Scientist: The target is a DUF559 domain-containing protein from Devosiaceae: MRHEPTEAERKLWLILRNRRFANYKFRRQVPIGPYIADFVCYSAKLIVEADGSQHALDDIDKTRDAELIRRGFRLLRLWNNDILARSENVADAIWAALQGEAS

The starting nanobody, numbered sequentially, is: DVQLVESGGGLVQPGGSLRLSCAASGDIFRIDYEGWYRQAPGKQRELVATIKSDGSTKYADSVKGRFTISRDNAKNTVYLQMNSLRPEDTAVYYCNAIIEERGRLLRAYWGQGTLVTVSS

In silico complex, binder last:
Amino acid sequence: MRHEPTEAERKLWLILRNRRFANYKFRRQVPIGPYIADFVCYSAKLIVEADGSQHALDDIDKTRDAELIRRGFRLLRLWNNDILARSENVADAIWAALQGEAS
Amino acid sequence: DVQLVESGGGLVQPGGSLRLSCAASGDIFRIDYEGWYRQAPGKQRELVATIKSDGSTKYADSVKGRFTISRDNAKNTVYLQMNSLRPEDTAVYYCNAIIEERGRLLRAYWGQGTLVTVSS
């Protein structure tokens, strides 16, 4: 059986495709330097990613995060439990992050 | 670990005033953005007011001129002063914060909500 994106990643993509975000173009699995970002909105320089225990490489995230930030991105991490159980809160958080950087 | 706690909700007559507080506690490095949202029964949650780290604010058209958001950085607390309250302001009010960690790494936090009822 083939693995699919995690449940949280699938749910997060559905949230990002909602018409609420129609003015923001998010792309999936975006190469940035030597790394792959989950979801990227270039116009807002915002990376949005699910965060949970199933990401075995999270311990090296400090080096990756620093490189993404050095390239000018802001990185919003959302807990898997919030994505799965509190999707309205997650949608509001993404909206907030998109508006906050506009300052 | 961060927690947001709202307070100040209650029952008030039309034309009255309330002040909501959203106190942030825990391991807070810097708060980038705070906002108040509300949800009336049977309605979608809506944004009410926002304040960014640089002090800039925005308001929903339905509350502009009546509500004022402000922040006390020393207490990590944001306030929503609600004047000239109307029955349509009845809702559960939630605060949300986007907290910046280690440069531009962002985390989001939510409060549990505080009920505001405007009724004669």

How does it sit?

Colleague: All structures and binding outcomes here are computer predictions, not measurements. CDR3 lies along a target strand, its Leu106 forming backbone hydrogen bonds with target Leu75 and Arg77, while binder Arg107 makes a salt bridge to Asp51. Binder Tyr33, Tyr37, Arg45, Lys52, Ile98 and Trp110 cover the target helix from Glu88 to Gln99.

Scientist: With that as the template, what does S56D/N96D/R104Y do?

Colleague: Computed binding goes down sharply. Binder Arg104 hydrogen-bonds to target Leu75 through the backbone, whereas Tyr104 only grazes target Ile69, and the pose shifts. Neither new aspartate makes a lasting contact. The three effects can't be separated.

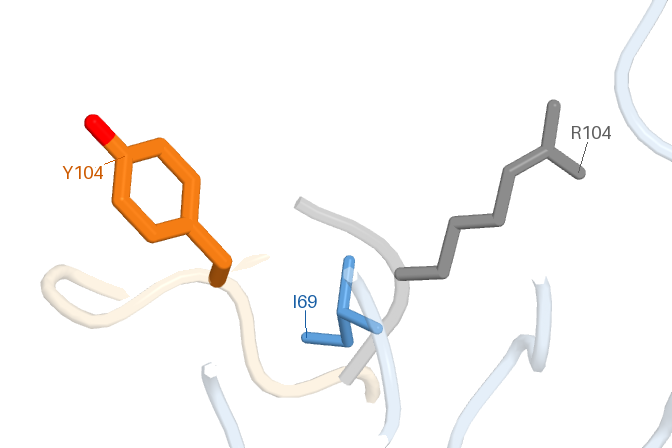
R104Y near target Ile69, with the old binder overlaid on the new pose (old side chain gray, new orange, target blue). Only one of the repeated predictions is pictured each time, with dashes for its possible hydrogen bonds; the description keeps to bonds found in a majority of the models.

Scientist: And Y33F/D54V/R107K?

Colleague: Predicted affinity is about the same, so the template stays. Binder Lys107 lacks arginine's salt bridge to target Asp51, while Phe33 adds packing against target Trp95 and Gln99, perhaps compensating. Binder Val54 hardly reaches the target.

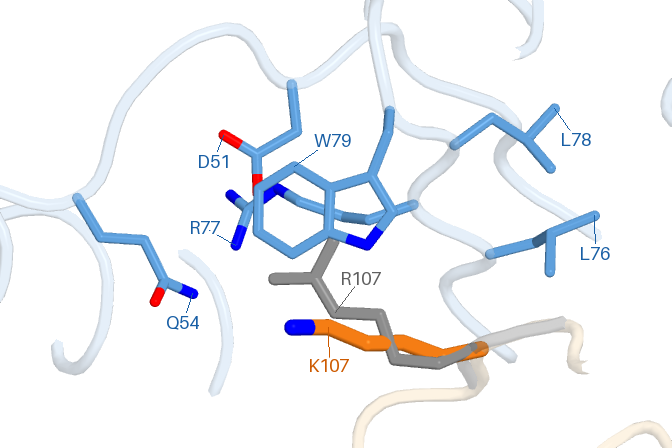
R107K with target Asp51, Arg77 and Trp79.

Scientist: What about K52D/L105F/L106K?

Colleague: It is predicted to destabilize the complex severely. No reliable pose emerges, so the new contacts are unknown. In the template, Lys52 hydrogen-bonds to target Gln99 and both leucines rest on the target strand, where a charge at binder position 106 may fit poorly.

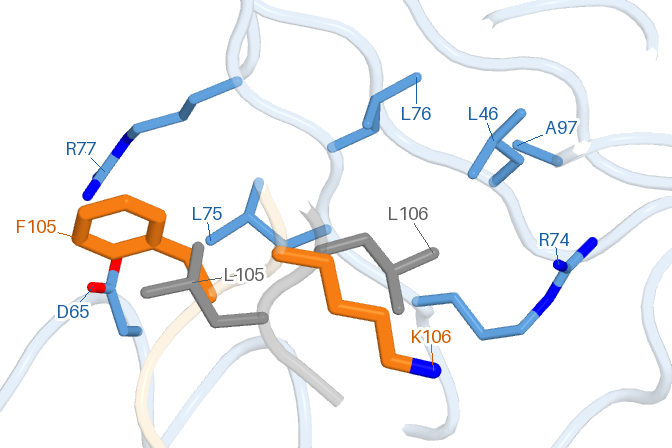
L106K and L105F with target Leu75, Leu76 and Arg77.

Scientist: How does R102K/R107K/A108Y fare?

Colleague: Predicted affinity is far lower, again without a dependable pose. Binder Ala108 lies near target Leu76, Leu78 and Ala93, possibly leaving no room for tyrosine, but this mutant doesn't isolate that substitution.

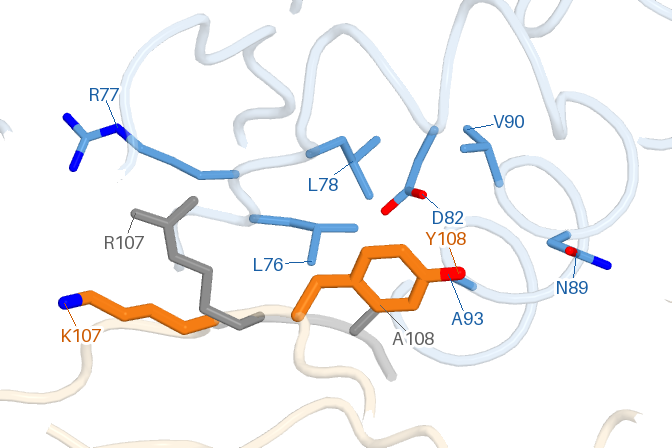
A108Y and R107K with target Leu76, Arg77, Leu78 and Ala93.

Scientist: And Y33M/L105V?

Colleague: Computed binding goes up, and this becomes the template. Binder Met33 keeps tyrosine's contact with target Ala96 and adds Gln99. Binder Val105 retains target Leu75 and Arg77 and adds Asp65. These gains seem to outweigh binder Arg104 losing its backbone bond and its packing against target Arg74.

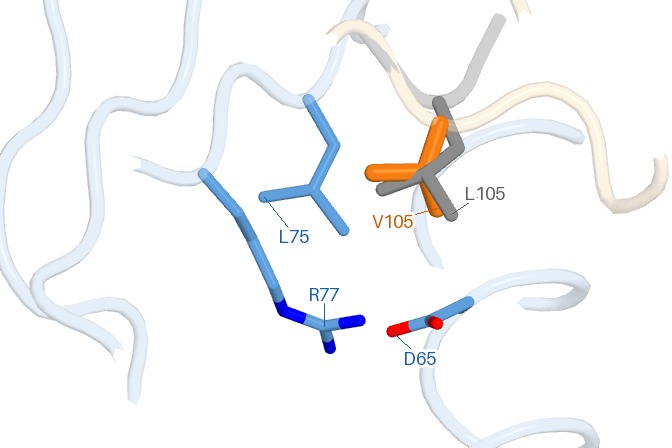
L105V with target Asp65, Leu75 and Arg77.

Scientist: What happens with N96D/R104F/R107L?

Colleague: Computed binding falls steeply, and the binder can't be placed with confidence. Leucine cannot reproduce binder Arg107's salt bridge, and binder Asp96 might repel target Asp92, though neither explanation is tested alone.

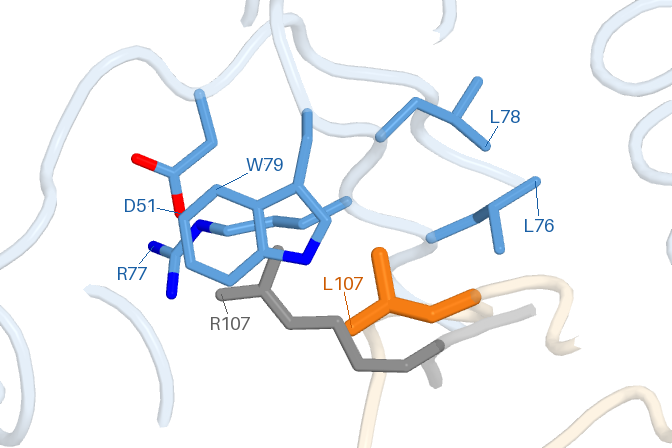
R107L overlaid on the earlier pose, with target Asp51, Arg77 and Trp79.

Scientist: What about R104S/L106Y?

Colleague: Predicted affinity is lower. Binder Ser104 regains the backbone bond to target Leu75. Binder Tyr106 keeps its backbone bonds but trades packing against target Leu75 for Arg74, and binder Val105 loses target Arg77. Leucine may suit this hydrophobic stretch better.

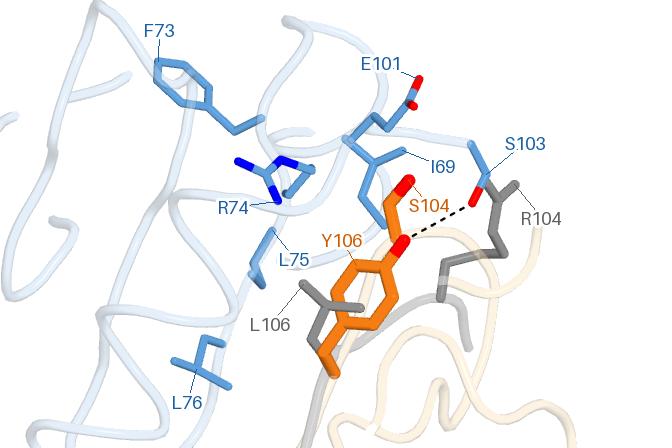
L106Y and R104S with target Ile69, Arg74, Leu75 and Leu76.

Scientist: And V105L alone?

Colleague: That reversal is predicted to destabilize the complex. Leucine still meets target Leu75 and Arg77 but loses Asp65. This isolates valine's contribution, and suggests that its compact, branched shape fits better here.

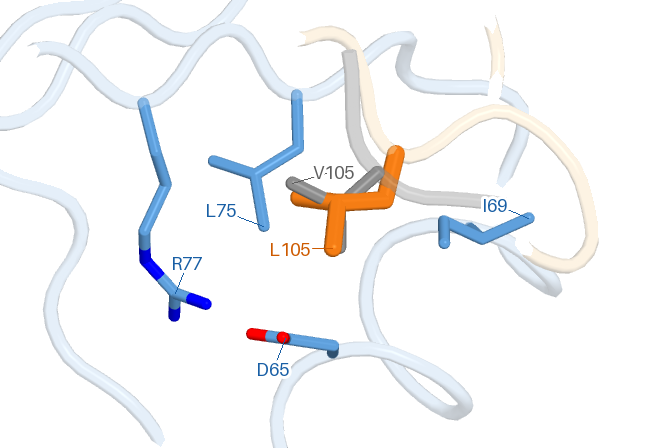
V105L with target Asp65, Ile69, Leu75 and Arg77.

Scientist: What does K52Y/R104E do?

Colleague: Computed binding drops a long way. Binder Tyr52 loses lysine's hydrogen bond to the target Gln99 backbone, and binder Met33 and Ile98 each give up some helix packing. Binder Glu104 still meets target Ile69, so the visible damage lies along the helix, although the charge reversal could also matter.

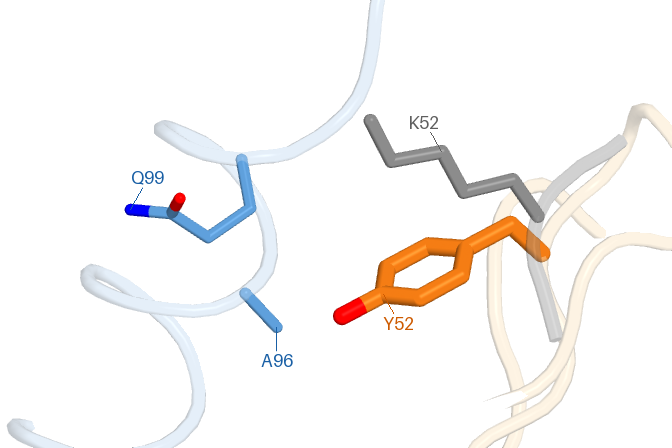
K52Y with target Ala96 and Gln99.

Scientist: How about D32N/M33V/I98V?

Colleague: Predicted affinity is higher, and all three substitutions join the template. Binder Val33 keeps target Ala96 but releases Gln99, Val98 exchanges target Ala93 for Ala97, and binder Asn32 remains peripheral. Elsewhere, binder Asn96 now packs against target Asp92, and Trp110 against target Asp82. Smaller side chains may let the surfaces settle closer.

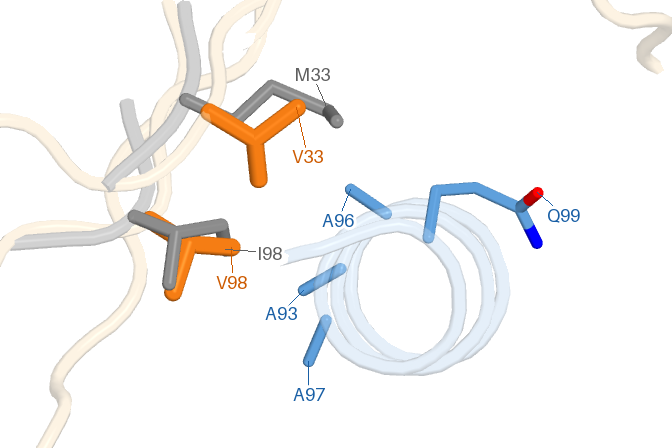
I98V and M33V with target Ala93, Ala96, Ala97 and Gln99.

Scientist: And V105W?

Colleague: Computed binding goes down. Tryptophan meets target Leu75 and Arg77 but, like leucine, misses Asp65. The recently gained contacts of binder Asn96 and Trp110 also vanish, so extra bulk may disturb the wider fit.

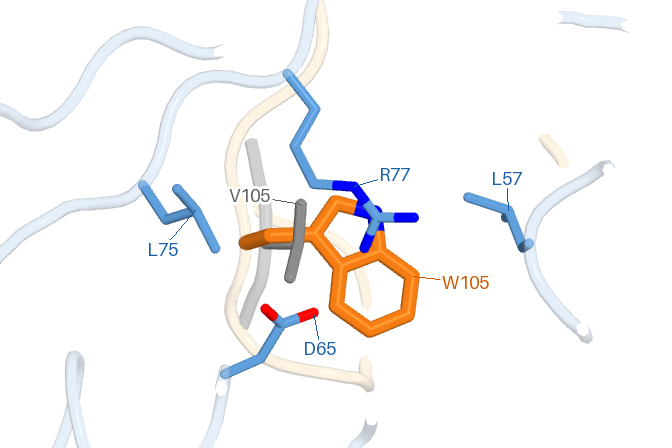
V105W with target Leu57, Asp65, Leu75 and Arg77.

Scientist: What about N32V?

Colleague: Predicted affinity is much lower. Binder Asn32 only brushes target Arg74, Gly100 and Glu101. Valine packs against Glu101, yet binder Asn96, Val98 and Trp110 all lose contacts. The local contacts don't explain so large a drop; a change in loop shape might.

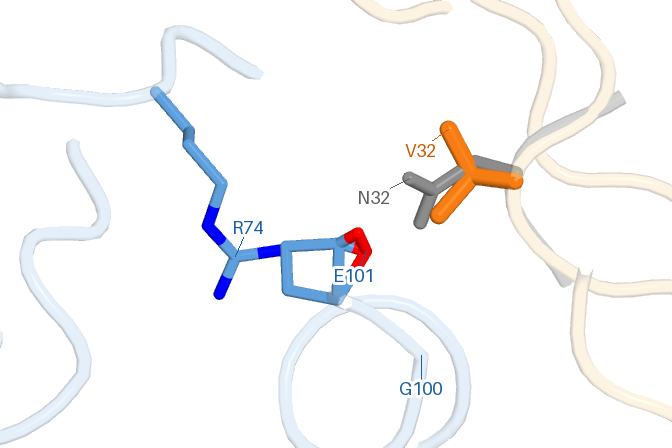
N32V with target Arg74, Gly100 and Glu101.

Scientist: How does T50K fare?

Colleague: It is predicted to destabilize the complex greatly. Threonine just skims target Trp95, while lysine brings a positive charge near target Arg20, and repulsion may be why the pose shifts. Binder Arg45 loses its bonds to target Asn89 and Asp92, and binder Lys52 its bond to target Gln99.

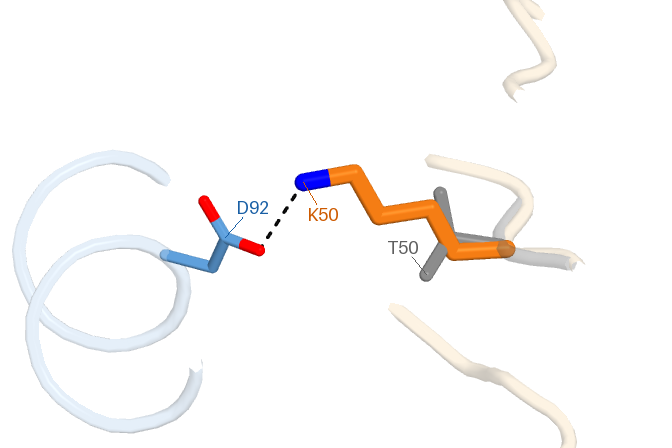
T50K with target Asp92, the old binder overlaid on the new pose.

Scientist: And N96W?

Colleague: This substitution is predicted to stabilize the complex, and it enters the template. Asparagine rests against target Asp92 and Ala93, whereas tryptophan spans Asp92 and Ala96, a helical turn apart. Its broad ring plausibly suits the surface beside a small alanine. Binder Tyr37 moves from target Asp92 to hydrogen-bond with Asn89, and binder Val98 shifts from target Ala96 and Ala97 to Ala93.

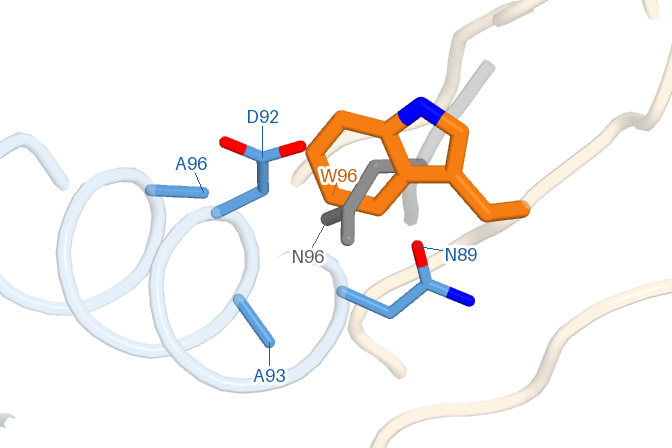
N96W with target Asn89, Asp92, Ala93 and Ala96.

Scientist: What happens with V98N/R104W?

Colleague: Predicted affinity is lower. Binder Asn98 adds a hydrogen bond to the target Ala93 backbone. Where binder Arg104 only grazes target Ile69, tryptophan packs against Ile69, Arg74 and Ser103 and restores the Leu75 backbone bond. These gains leave the decline unexplained, though binder Val33 loses target Ala96, and burying a polar asparagine may be costly.

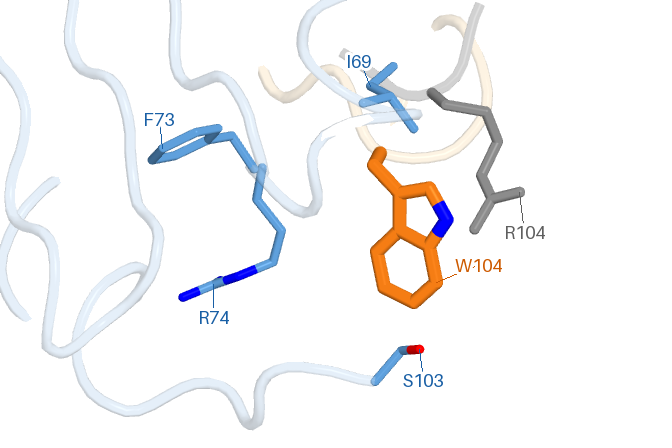
R104W with target Ile69, Phe73, Arg74 and Ser103.

Scientist: And R30H/R107E?

Colleague: Computed binding goes down. Binder position 30 is marginal with either residue. Binder Glu107 loses the salt bridge to target Asp51 and most of the packing against Arg77 and Trp79. That is the likelier cause, even though it removes a positive charge beside target Arg77.

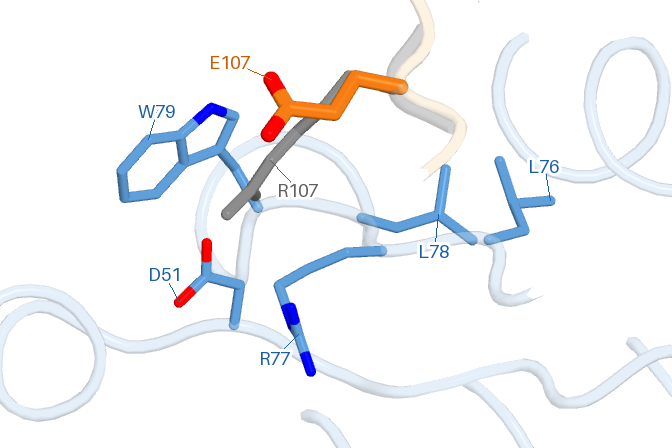
R107E with target Asp51, Arg77 and Trp79.

Scientist: Which design comes out best overall?

Colleague: The one carrying D32N/Y33V/N96W/I98V/L105V, with far higher predicted affinity than the start and a confidently modelled interface: DVQLVESGGGLVQPGGSLRLSCAASGDIFRINVEGWYRQAPGKQRELVATIKSDGSTKYADSVKGRFTISRDNAKNTVYLQMNSLRPEDTAVYYCWAVIEERGRVLRAYWGQGTLVTVSS

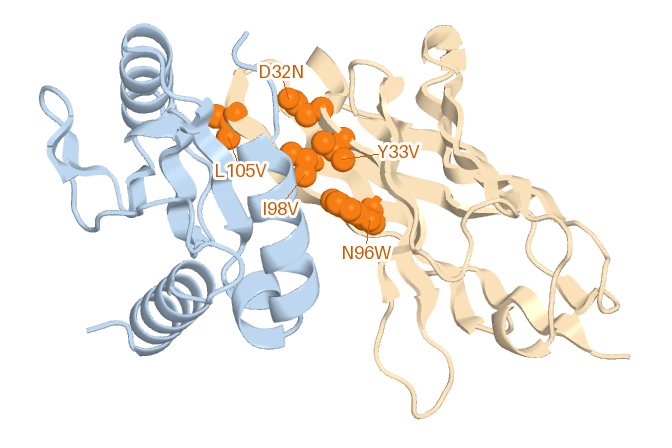
The whole final complex, target pale blue and binder pale orange, with side chains that differ from the start as orange spheres.

Scientist: So what does this target want from a binder?

Colleague: Along the target strand, the predictions favor a compact valine at binder position 105, Leu106 with its backbone pairing, and Arg107 reaching target Asp51 and Trp79. Against the helix, they favor a broad aromatic at binder position 96 and small hydrophobic residues at 33 and 98, although those valines arrive together with Asn32. Binder Tyr37, Arg45 and Lys52 supply polar anchors to target Asn89, Asp92 and Gln99, while framework Leu47 and Trp110 add packing.

On the binder, the predictions disfavor larger side chains at 105, lysine at 50 and valine at 32. Mutants with aspartate at 96, or with Lys52 or Leu106 replaced, also fare poorly, though always alongside other substitutions. Extra contacts at 104 don't accompany better computed binding, so keeping the binder seated on both strand and helix appears to matter more than adding contacts at one spot.